The target is a lipocalin-like domain-containing protein from Pseudoxanthomonas suwonensis. Its binding site is built largely from strands, bordered by helical and loop segments, and is rich in methionine, alanine and threonine. All structures and binding outcomes described here are computed rather than measured.

Target sequence: MKSRRSMMFVLLPLLSLAGGAQAATDACVVGTWEPVGNAATDWMQRNAPGMQVAIAQQQGTLEFRGDGSYAAGGSAEATATSASGMSATTRDAQFQAQGSWSTAGGRLTLRPSRESTSGTMKIQVPGGRTLEMPMPRGPAQVQDMQYACSGAELETRMAIRNATPIVQRYRRLR

Starting 63-residue minibinder: MSELFKEIEEAIRDFSKDEREAVRLLEYLYLSYTNGDYTGSPDSELFIFVEAAKEIRRKFRES

Substitutions are always in the binder, and each mutant is compared with the baseline, the best design up to that point.

Together, I48V, K59E and F60E are predicted to hurt binding severely. In the third helix, I48 rests on target P136 and G138, K59 on target L131, and F60 on target V125 and L131. The mutant cannot be placed reliably. Two carboxylates may suit this nonpolar surface poorly, but the three effects cannot be separated.

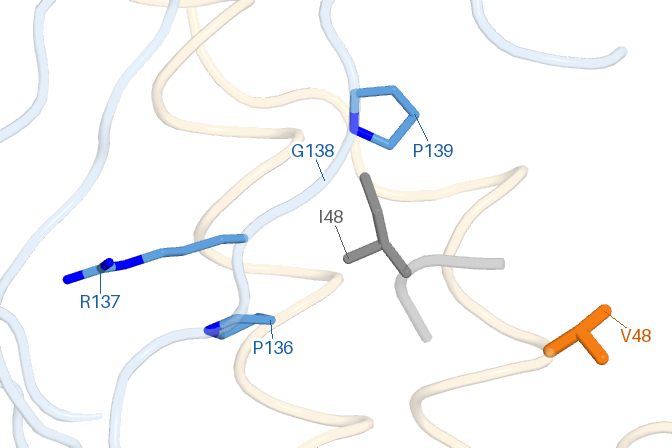
I48V overlaid on the baseline pose near target P136 and G138, with the old side chain gray, the new one orange and target residues blue. Only one of the repeated predictions is pictured each time, with dashes for its possible hydrogen bonds; the discussion ignores those that don't recur across predictions.

The L25R mutant is expected to bind far less avidly than the baseline. L25, in the second helix, nestles among target M51, A80, M86 and A88. No dependable pose emerges with arginine, probably because this enclosed patch cannot accommodate a long, charged side chain.

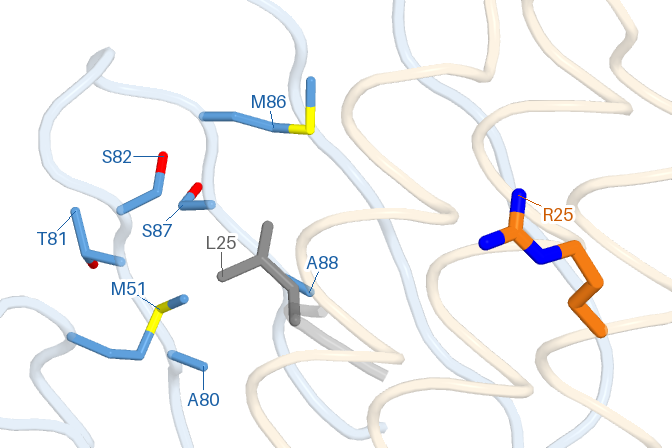
L25R overlaid on the baseline pose among target M51, A80, M86 and A88.

M1K destabilizes the modelled complex. The N-terminal methionine lies against target R161, whereas lysine only grazes target N47 and N162. Repulsion from the arginine may displace it.

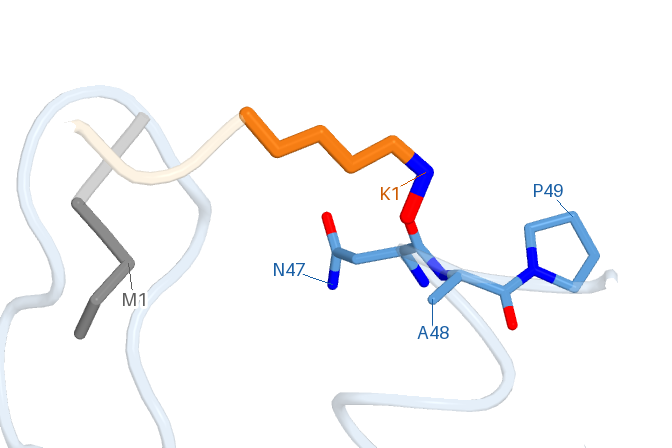
M1K near target N47, A48 and P49, with the old binder overlaid on the new pose.

The combination of D18N, Y28K and N35H is predicted to weaken binding greatly. In the baseline, D18 touches target M86, Y28 covers target M44, A48 and M51, and loop residue N35 hydrogen-bonds to target Q168. The mutant has no reliable pose. Placing a charge between methionines is one plausible cause, though it is not tested alone.

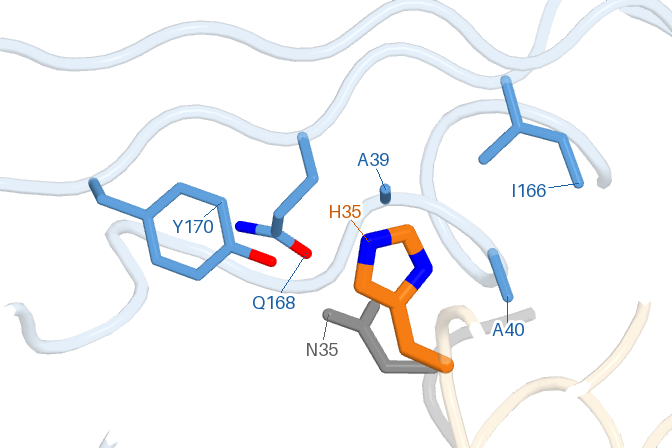
N35H near target A40, I166, Q168 and Y170.

The G36P, S44D and I48L mutant is expected to bind far more avidly and becomes the baseline. In the loop between the second and third helices, P36 fits against target A40, M158 and I166, where glycine offered little contact. D44 largely loses serine's contact with target Q141, while L48 keeps target P136 and exchanges G138 for R137. The hydrogen bond from binder N35 also moves from target Q168 to Y170. Proline may both fill space and stiffen the loop, but its share of the gain is unknown.

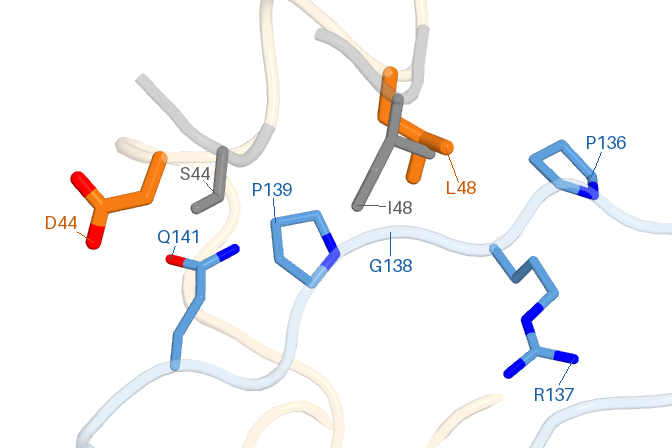
I48L and S44D beside target P136, R137, G138 and Q141.

The reversion L48I strongly destabilizes the computed complex. Isoleucine contacts target G138 instead of P136 and R137, and the binder's loop loses contacts with target T156, I166 and Y170. Leucine therefore matters in this background, perhaps because branching farther from the backbone lets the helix and loop seat together.

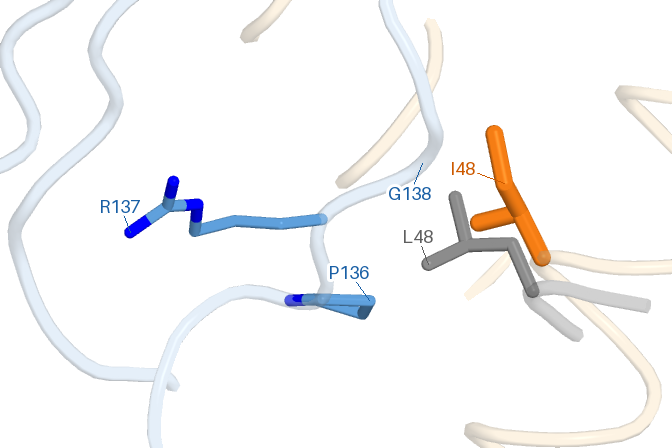
L48I beside target P136, R137 and G138.

Y28H is predicted to help binding and is carried forward. Histidine preserves this second-helix position's contacts with target M44, M51 and V53 and adds a hydrogen bond to the backbone of target A48. The smaller ring apparently supplies a well-placed polar group without sacrificing packing. Binder T39 also gains contact with target F95.

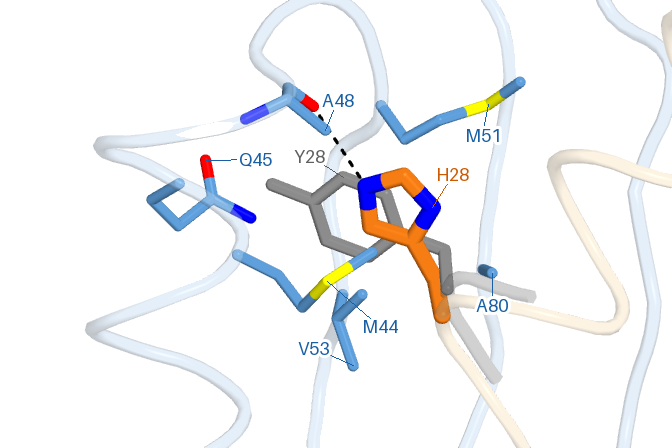
Y28H among target M44, A48, M51 and V53.

The T39N mutant is expected to bind about as well as the baseline and is not retained. Threonine leans on target F95, while asparagine only brushes target F95, E115 and T117. New loop contacts, including a hydrogen bond from the binder's S41 backbone to target Q143, may compensate.

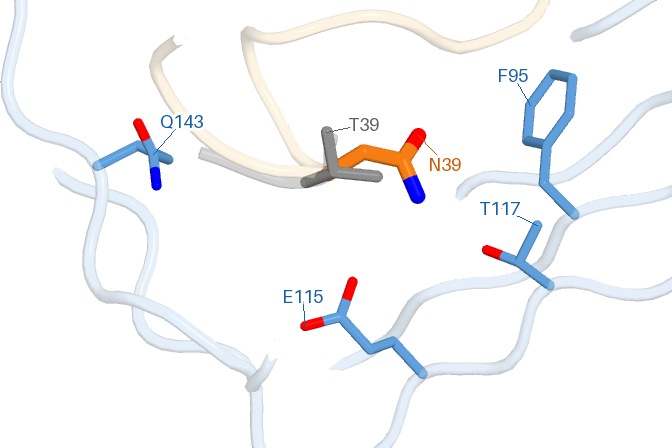
T39N near target F95, E115, T117 and Q143.

E21A greatly destabilizes the modelled complex. From the second helix, glutamate hydrogen-bonds to target S82 and S84 and lies along target M86. Alanine cannot form those bonds, and the lack of a credible pose suggests that they help anchor the helix.

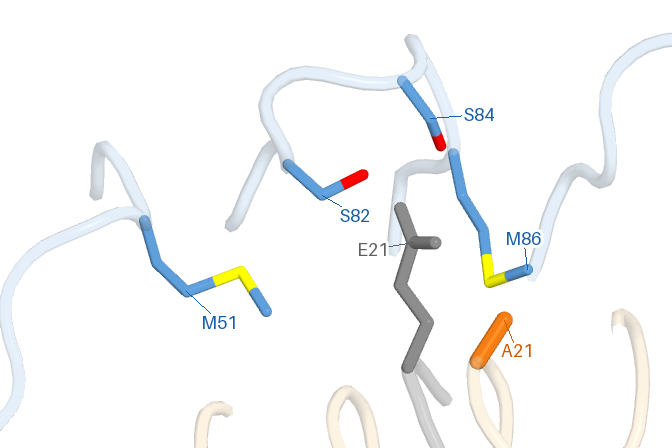
E21A overlaid on the baseline pose beside target S82, S84 and M86.

T39E is predicted to impair binding sharply. Glutamate leaves target F95 and finds no steady partner, and binder contacts with target W43, A48 and R161 disappear. Because asparagine is tolerated here with little contact, the likelier problem is negative charge near target E115.

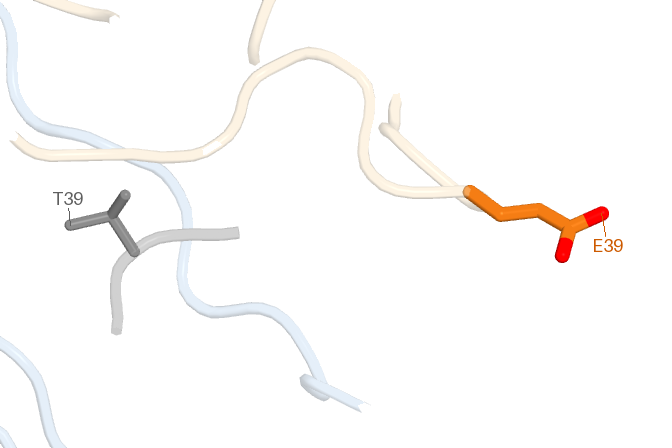
T39E, with the old binder overlaid on the new pose and no target residue close enough to draw.

The Y33V mutant is expected to bind more avidly and becomes the baseline. Near the end of the second helix, tyrosine spans target T90, A93, T117 and M135, whereas valine sits against target A76 and A93. Binder A22 and L26 gain contacts with target I123 and M133, respectively, although others lapse, including that of binder H28 with target V53. A compact side chain may let the helix settle more favorably.

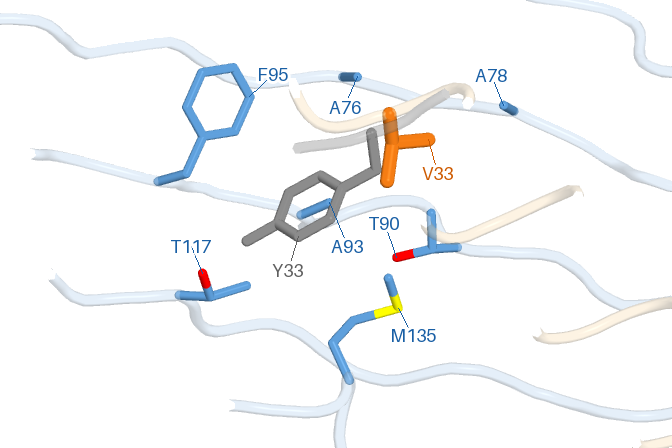
Y33V among target A76, T90, A93, T117 and M135.

Combining F5M, L25E and D43Q severely destabilizes the computed complex. In the baseline, first-helix F5 contacts target W43 and A48, L25 fills the patch between target M51 and M86, and loop residue D43 forms a salt bridge with target R161. The mutant's placement is uncertain. Burying a charge at position 25 would echo L25R, but losing the aromatic ring or the salt bridge could also contribute.

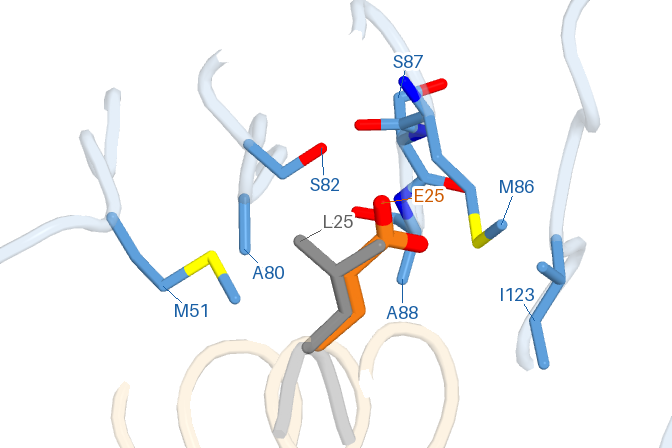
L25E overlaid on the baseline pose among target M51, A80, S82 and M86.

L26F makes little difference to predicted binding, so leucine stays. Phenylalanine keeps this second-helix position's contacts with target M121 and P136 but loses target M133. The extra bulk appears to fit without offering any advantage.

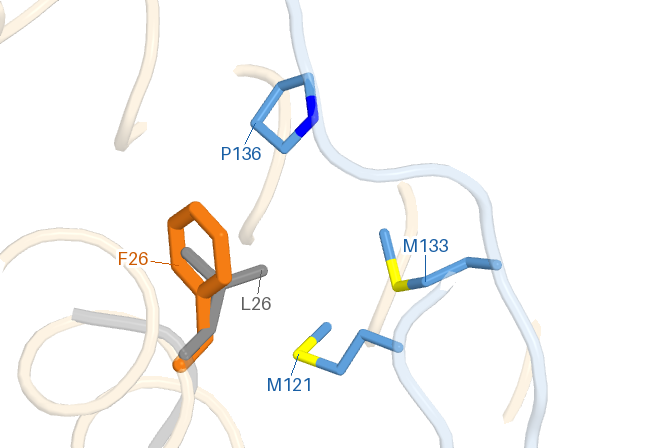
L26F beside target M121, M133 and P136.

The E55R mutant is expected to bind much less avidly than the baseline. Both side chains reach from the third helix to target M133. Elsewhere, binder S2 loses target W43 and binder F60 gains packing against target R129. These changes do not explain so large a loss.

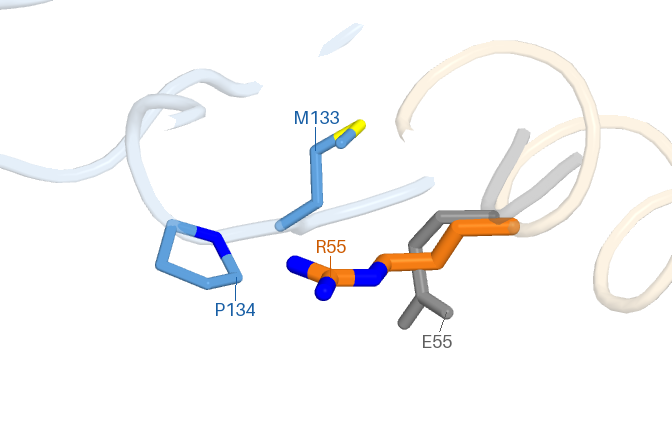
E55R beside target M133 and P134.

D18E leaves the modelled stability essentially unchanged and is not adopted. Early in the second helix, the longer side chain gives up target M86 for a salt bridge with target R129. The trade seems even, possibly because pairing charges also costs them some hydration.

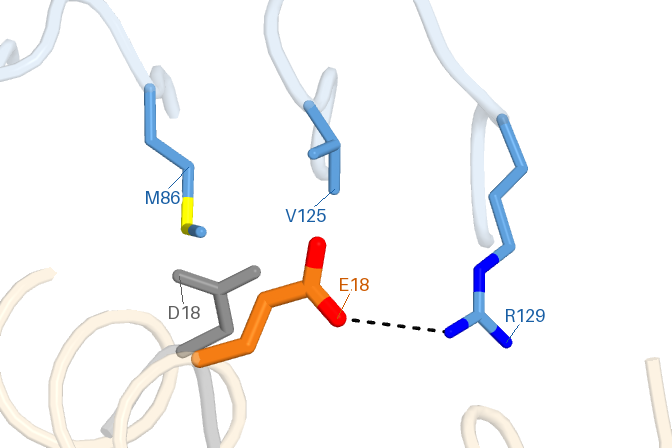
D18E near target M86, V125 and R129.

K59R is predicted to matter little for binding, and lysine remains. Arginine loses target L131 but preserves packing against target E132 and M133 and the hydrogen bond to that glutamate's backbone. Either long, basic side chain appears able to serve here.

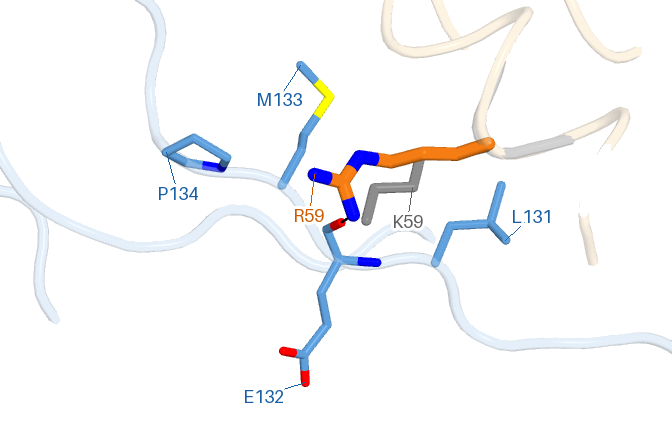
K59R along target L131, E132 and M133.

The L26N mutant is expected to bind about as well as the baseline and is not kept. Asparagine retains target M121 but loses target M133 and P136. Taken with L26F, this suggests that position 26 is permissive despite its nonpolar surroundings.

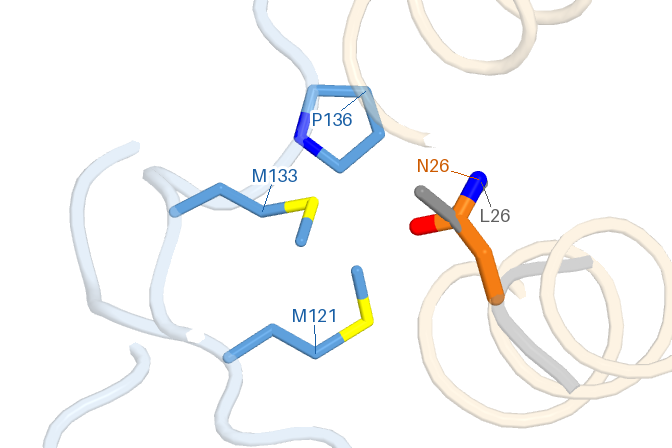
L26N beside target M121, M133 and P136.

The best design is the Y33V mutant, which carries Y28H, Y33V, G36P, S44D and I48L. It is predicted to bind far better than the starting design, and its interface is modelled with confidence.

Final sequence: MSELFKEIEEAIRDFSKDEREAVRLLEHLYLSVTNPDYTGSPDDELFLFVEAAKEIRRKFRES

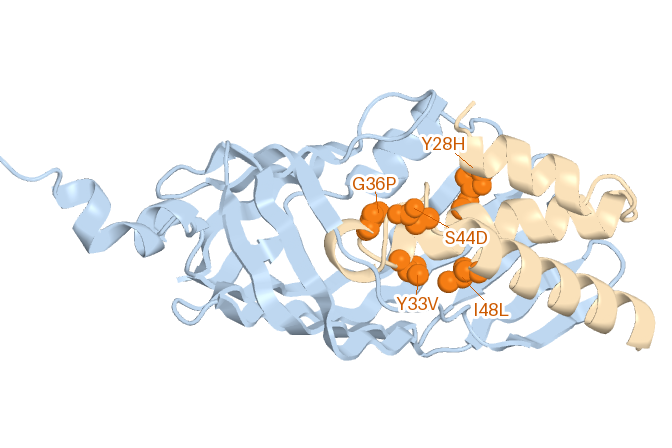
The final complex, with the target pale blue, the binder pale orange and the side chains that differ from the start shown as orange spheres.

The predictions favor a binder whose second helix lays nonpolar side chains across the target's strands: L25 between target M51 and M86, the untested L29 against target A78 and M121, and a compact valine at position 33. Hydrogen bonds frame this packing, from binder E21 to target S82 and S84 and from binder H28 to the backbone of target A48. In the third helix, position 48 prefers leucine to isoleucine against target P136 and R137. The connecting loop places P36 against target M158 and I166 and pairs D43 with target R161, although neither contribution is isolated.

Binder positions 18, 26 and 59 tolerate the single substitutions tried. The predictions disfavor charge at position 25, alanine at 21, glutamate at 39, arginine at 55 and lysine at 1. Lysine at 28 and glutamates at 59 and 60 also warrant caution, though that evidence comes only from combined substitutions.